The target is a holo-[acyl-carrier-protein] synthase from an unclassified gammaproteobacterium: MIYGIGSDIVKISRIKKIFDIYSDNFAIRILLKEELIKFYESNNKVRFLAMRFAAKEAIVKAMGTGLSKGIWLKDIGIDQDDKGKPFVIFSDKGMKIKESLGIGSSYISLSDDDGLVVAFSVLMSLGKR

The starting binder is a 123-residue nanobody: QVQLVESGGGLVQAGGSLRLSCAASESLSGFDVVGWFRQAPGPEREFVATIRWSDGIAYYRNSVKGRFTISRDNAKNTVYLQMNNMKPEDTAVYYCAAILLLDLRLLELRIYWGQGTQVTVSS

Here is the predicted structure of the unmutated complex.
Amino acid sequence: MIYGIGSDIVKISRIKKIFDIYSDNFAIRILLKEELIKFYESNNKVRFLAMRFAAKEAIVKAMGTGLSKGIWLKDIGIDQDDKGKPFVIFSDKGMKIKESLGIGSSYISLSDDDGLVVAFSVLMSLGKR
Amino acid sequence: QVQLVESGGGLVQAGGSLRLSCAASESLSGFDVVGWFRQAPGPEREFVATIRWSDGIAYYRNSVKGRFTISRDNAKNTVYLQMNNMKPEDTAVYYCAAILLLDLRLLELRIYWGQGTQVTVSS
């Protein structure tokens, strides 16, 4: 059973504006520790951040919590398996919130073209929910 | 509301140096980032150099790295830009800016600009 769905569209140029001014400080404010390691290694840091920002926003929308004080962009992350497929990771706090909401499997899909990033998320209910 | 006043602009020969100053009307400790932007003929102001006010860490546009140095004097609420080995492409109006990130999710900045100072690099 689907718990929720979410989508987000991000202009890469908006991320570039912030990154030019704040540099790594912006990344530190939105990325999990695991994501920061990959961010520092990335050859296109602005695109990396735009992809992660869109994905995190899509997942927050799919959780249906809005901007509640329970979850922040830093609590949701994206990693890749050995085939390059993206999957969702959570901070310890994010995991507790996910479990309290009855969310099981989490799916994310990303695409970018012509300076835009699109993200889609599907969150499944845990068990019957 | 903070007011920013730039000084030190002018005409310089290629390879020369200038030092810009930006004096703030009040403490800058409430801002995330303070720094310098520039506008050549065209629609956009471009980032030049900034200081993160909490710890003094500086960030530079790649084209000015090694040539420009940003610094600050917290007690005087003043930010400086030392510009060395200047090139004709550095010709622009230079603006001081004090910046807050108001909303992380909306990517919303609040920027307070100075009135600008002309810098011209002759060949």

The site is mostly helical. It includes the target's hydrophobic Ile15, Ile18, Ile21, Tyr22, Phe26, Ile30 and Phe53, along with the charged Arg14, Arg29 and Glu57. Numbering runs sequentially along each chain, without an antibody scheme. Every structure and outcome here is computed, not measured. Each round edits the incumbent, the best design so far.

Would R52K, in CDR2, be expected to raise or lower binding? Prediction: neither, most likely. The binder's Arg52 rests against the target's Asn25, while the shorter lysine keeps the charge and only grazes it. That contact seems to matter little.

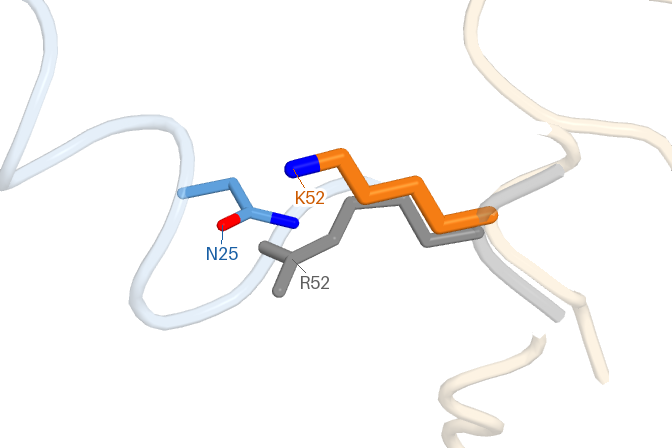
R52K beside the target's Asn25, with the old side chain gray, the new one orange and target residues blue. Only one of the repeated predictions is pictured each time, with dashes for its possible hydrogen bonds; the text counts only contacts that most of the models share.

What happens to affinity when L104Q is introduced into CDR3? Prediction: it falls. Leucine nestles against the target's Phe26, Ile30 and Leu73. Glutamine makes only glancing contacts, and the binder's Arg105 loses touch with the target's Leu67. A polar amide probably suits this greasy patch poorly.

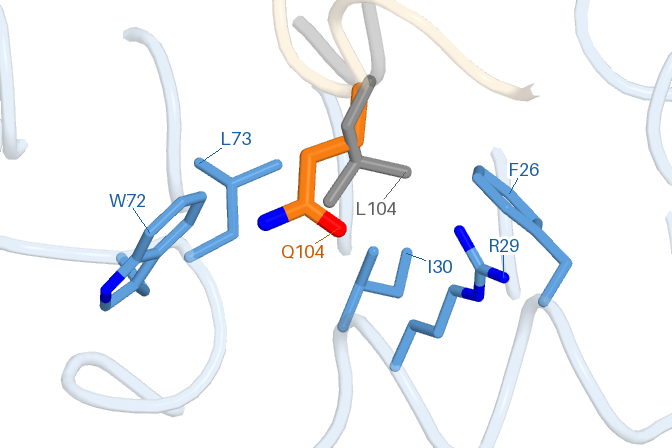
L104Q with the target's Phe26, Arg29, Ile30, Trp72 and Leu73.

Would I regret ordering L100N with L104I, both in CDR3? Prediction: no, binding improves. Position 100 just skims the target's Tyr22 either way. Isoleucine keeps 104 hydrophobic, holding the target's Phe26 and Ile30 and trading Leu73 for Arg29. The binder's Arg52 slips from Asn25, and its Ile99 and Leu109 from Tyr22, so the contacts don't readily explain the gain. Both edits join the incumbent.

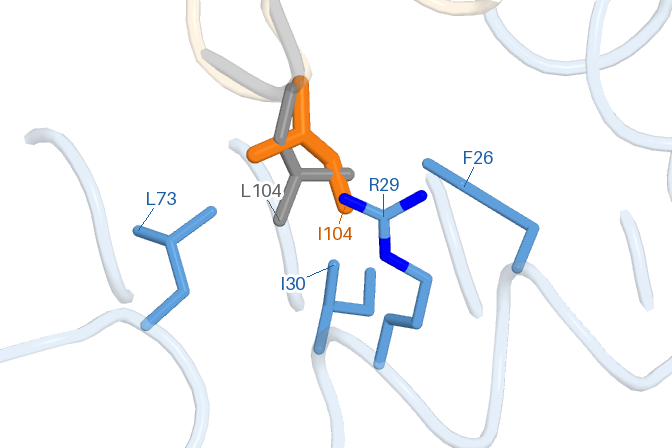
L104I with the target's Phe26, Arg29, Ile30 and Leu73.

Give a verdict on Y59K in CDR2 plus L106W in CDR3: tighter, looser or the same? Prediction: much looser. Lysine gives up tyrosine's snug contact with the target's Ser23 and merely brushes it and Asp20. Tryptophan keeps the backbone hydrogen bond from 106 to the target's Arg14, but the neighbouring Arg105 loses the target's Leu73. Either edit could be responsible.

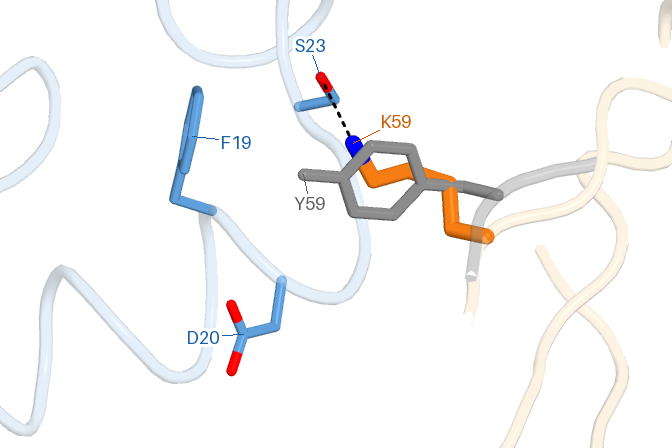
Y59K near the target's Phe19, Asp20 and Ser23.

How would you characterise V33L, T50I and R105K, one in each CDR? Prediction: very unfavourable for binding. The model cannot place this variant reliably. In the incumbent, Val33 lies against the target's Ile21 and Tyr22, Thr50 grazes Ile21, and Arg105 forms a salt bridge with Glu57. Extra bulk or a shorter cation might disturb that fit.

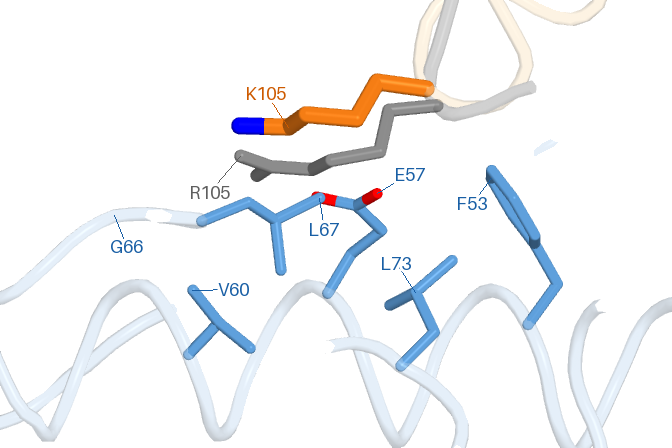
R105K with the target's Phe53, Glu57, Val60, Gly66, Leu67 and Leu73.

Should D32N, Y59K and L107H, again spanning the CDRs, raise or lower binding? Prediction: lower it sharply, leaving no trustworthy binding mode. The incumbent's Asp32 hydrogen-bonds to the target's Tyr22, Tyr59 meets Ser23, and Leu107 sits among Arg14, Ile15, Ile18, Phe26 and Phe53. Polar histidine in that largely hydrophobic pocket is one suspect, though Y59K also featured in an earlier large loss.

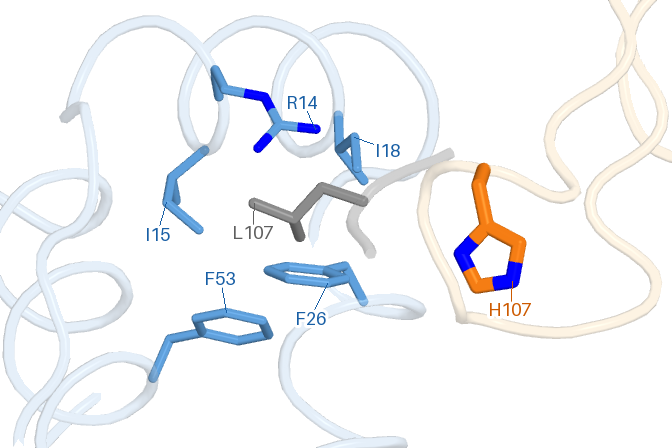
L107H laid onto the incumbent's pose, among the target's Arg14, Ile15, Ile18, Phe26 and Phe53.

What happens to affinity with the CDR3 pair R105K and L106I? Prediction: it drops. Isoleucine preserves the backbone bond to the target's Arg14. Lysine still touches the target's Leu67 but loses Leu73 and the salt bridge to Glu57. Positive charge alone may be insufficient here without arginine's reach and broad guanidinium group.

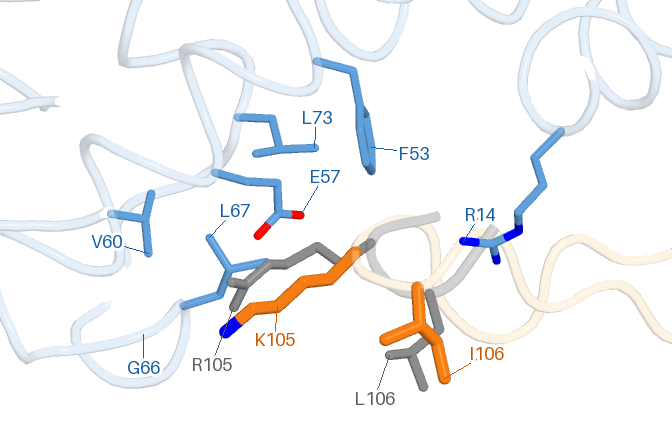
R105K and L106I with the target's Arg14, Phe53, Glu57, Leu67 and Leu73.

Is R52A in CDR2 with L109E in CDR3 an order I'd regret? Prediction: probably, as binding gets far worse. No dependable pose emerges. The incumbent's Arg52 hardly reaches the target's Asn25, whereas Leu109 leans on Lys17 and Ile18. Putting a carboxylate against Ile18 seems the likelier problem, though the edits aren't separated.

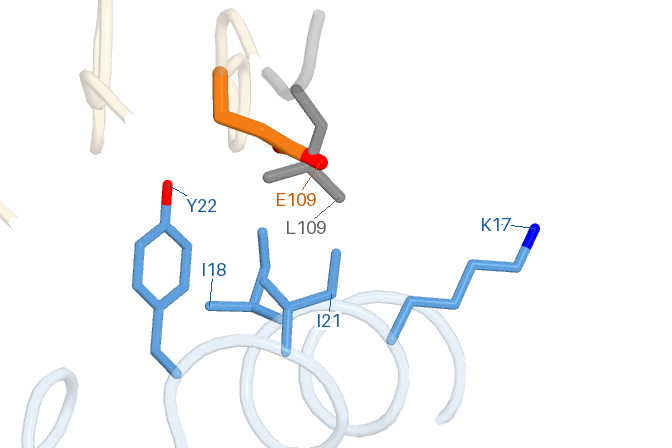
L109E near the target's Lys17, Ile18, Ile21 and Tyr22.

Tighter, looser or the same with R105V and L109Y in CDR3? Prediction: looser. Valine keeps the target's Leu67, but loses Leu73 and cannot pair with Glu57. Tyrosine holds the target's Ile18 and swaps Lys17 for Ile21, while the binder's Ile99 regains Tyr22. The missing salt bridge plausibly outweighs the new packing.

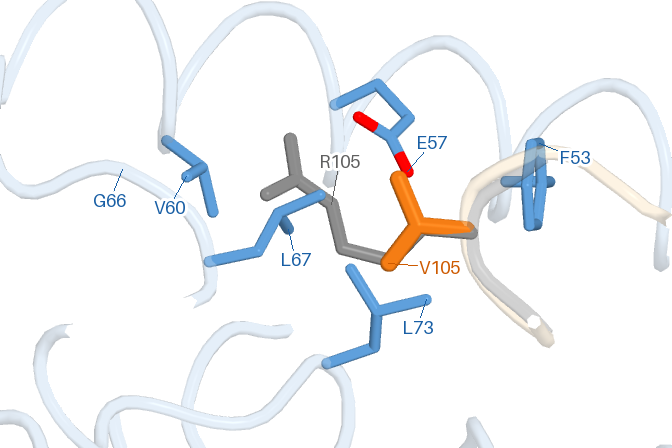
R105V with the target's Phe53, Glu57, Val60, Gly66, Leu67 and Leu73.

How do G30R and V33I, both in CDR1, affect binding? Prediction: unfavourably. Neither glycine nor arginine at 30 makes lasting contact. Isoleucine at 33 keeps the target's Tyr22 but loses Ile21, and the binder's framework Phe47 comes away from the target's Asp20. The larger side chain may shift the fit, or replacing glycine may constrain the loop.

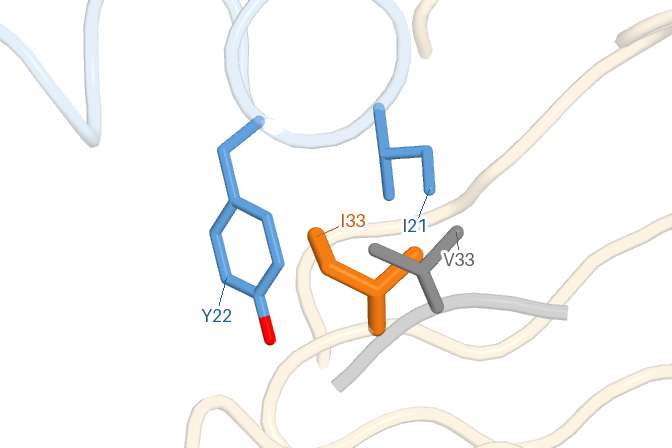
V33I beside the target's Ile21 and Tyr22.

Would L101M, in CDR3, be expected to raise or lower binding? Prediction: raise it, most likely. Like leucine, methionine lies against the target's Tyr22 and hydrogen-bonds to it through the backbone. The gains appear elsewhere: the binder's Asp32 forms a salt bridge with the target's Arg29, and Leu109 returns to Tyr22. A flexible, unbranched side chain may let the loops settle closer. The incumbent takes on Met101.

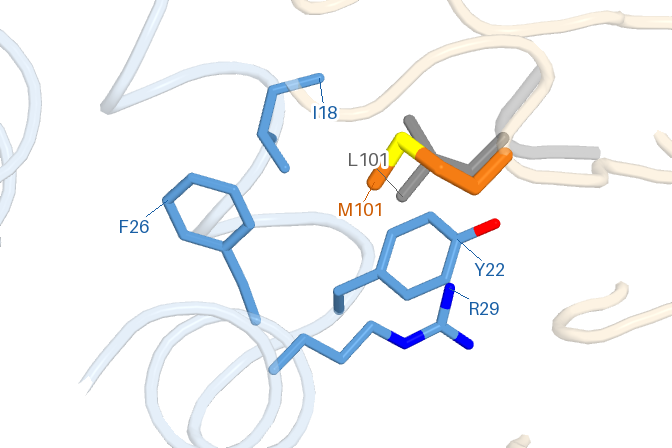
L101M with the target's Ile18, Tyr22, Phe26 and Arg29.

What does Y59E, in CDR2, do to affinity? Prediction: it holds about steady. Glutamate maintains tyrosine's contact with the target's Ser23 and adds a hydrogen bond to it. That bond may only repay the cost of drawing a charged group away from water. Tyr59 stays.

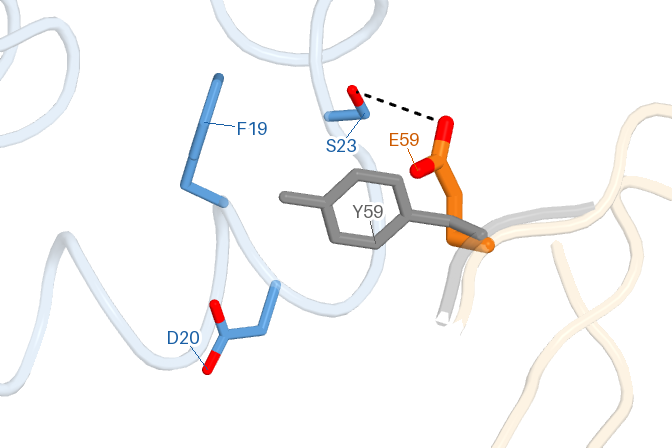
Y59E near the target's Phe19, Asp20 and Ser23.

Would I be sorry to order I99Y with L107K, both in CDR3? Prediction: probably, since binding weakens greatly. The variant's placement is too uncertain to read contacts from. The incumbent's Ile99 touches the target's Ile21, and Leu107 fits among Arg14, Ile15, Phe26 and Phe53. Burying lysine near an arginine should be costly, and tyrosine could crowd position 99.

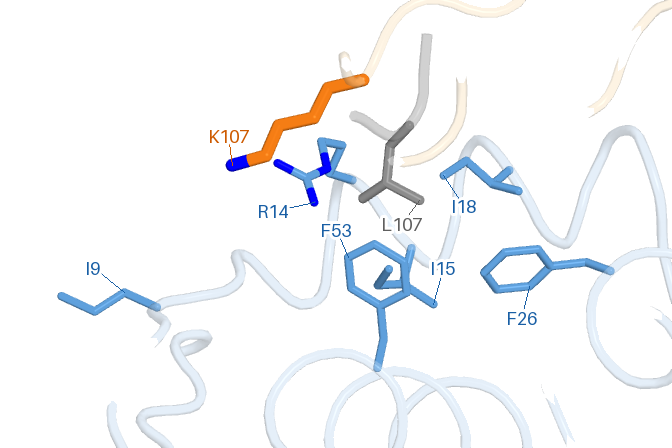
L107K among the target's Ile9, Arg14, Ile15, Ile18, Phe26 and Phe53.

What is the verdict on the CDR3 edits I104Y and L109K? Prediction: far looser, with the pose unresolved. The incumbent's Ile104 contacts the target's Phe26, Arg29, Ile30 and Trp72, while Leu109 covers Ile18 and Tyr22. Tyrosine may be too large for the first patch, and lysine too polar for the second.

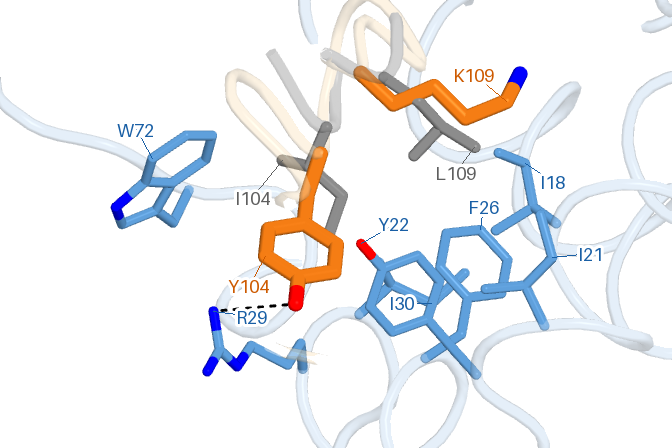
I104Y and L109K with the target's Ile18, Tyr22, Phe26, Arg29, Ile30 and Trp72.

How would you characterise D32E in CDR1 together with L106R and R110L in CDR3? Prediction: favourable, with better binding. The longer glutamate retains aspartate's hydrogen bond and packing with the target's Tyr22, and its salt bridge to Arg29. Arg106 keeps the backbone bond to the target's Arg14, and position 110 has no stable contact before or after. The binder's Ile99 picks up Tyr22, but no single edit can be credited. All three carry forward.

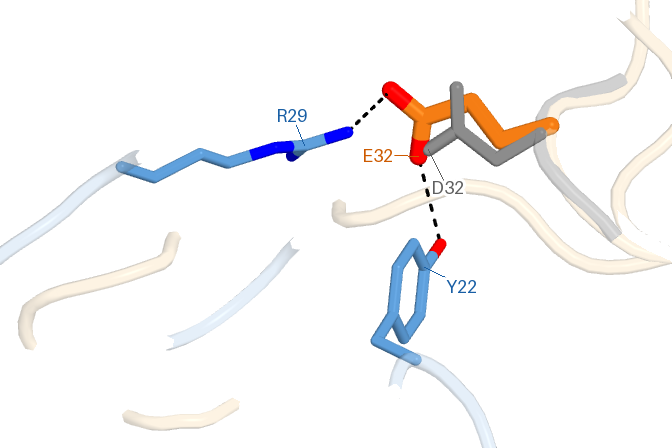
D32E beside the target's Tyr22 and Arg29.

Should Y59D, in CDR2, raise or lower binding? Prediction: it likely changes little. Tyrosine rests on the target's Ser23, whereas the short aspartate only skims Ser23 and Asp20. As with glutamate, this suggests the aromatic ring is dispensable. The incumbent stands.

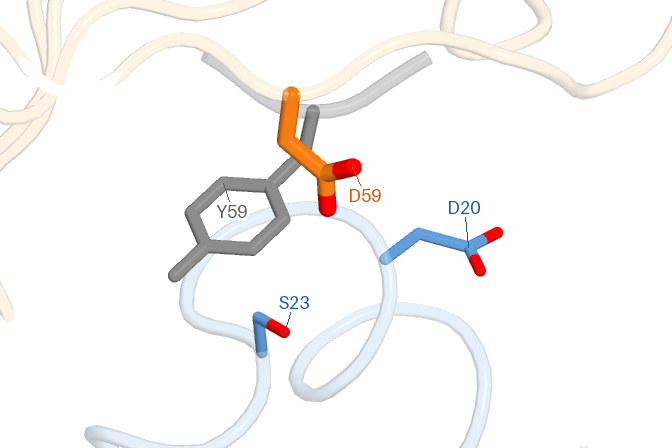
Y59D near the target's Asp20 and Ser23.

The best design overall carries D32E, L100N, L101M, L104I, L106R and R110L. It has a confidently modelled interface and is predicted to bind far better than the start: QVQLVESGGGLVQAGGSLRLSCAASESLSGFEVVGWFRQAPGPEREFVATIRWSDGIAYYRNSVKGRFTISRDNAKNTVYLQMNNMKPEDTAVYYCAAINMLDIRRLELLIYWGQGTQVTVSS

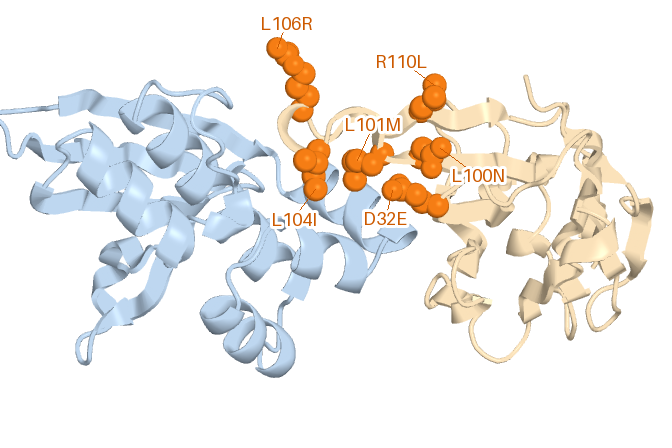
The final complex, with the target pale blue, the binder pale orange and the changed side chains as orange spheres.

So what does this target want? The predictions favour a hydrophobic CDR3 surface: isoleucine at binder position 104 against the target's Phe26 and Ile30, leucine at 107 between Ile15, Ile18, Phe26 and Phe53, and leucine at 109 over Ile18. Around the target's Ile21 and Tyr22, they favour the binder's Val33, Ile99 and Met101, with framework Phe37 against Ile21.

The favoured polar anchors are an acid at 32, reaching the target's Tyr22 and Arg29, and arginine at 105 for its Glu57. The backbone bond from 106 to the target's Arg14 survives varied side chains, while 52 accepts lysine and 59 accepts acids without a predicted gain.

The predictions argue against glutamine at 104. They also disfavour replacing Arg105, putting polar or charged groups at 107 or 109, adding bulk at 33, 99 or 104, and lysine at 59, though those changes appear only alongside other edits.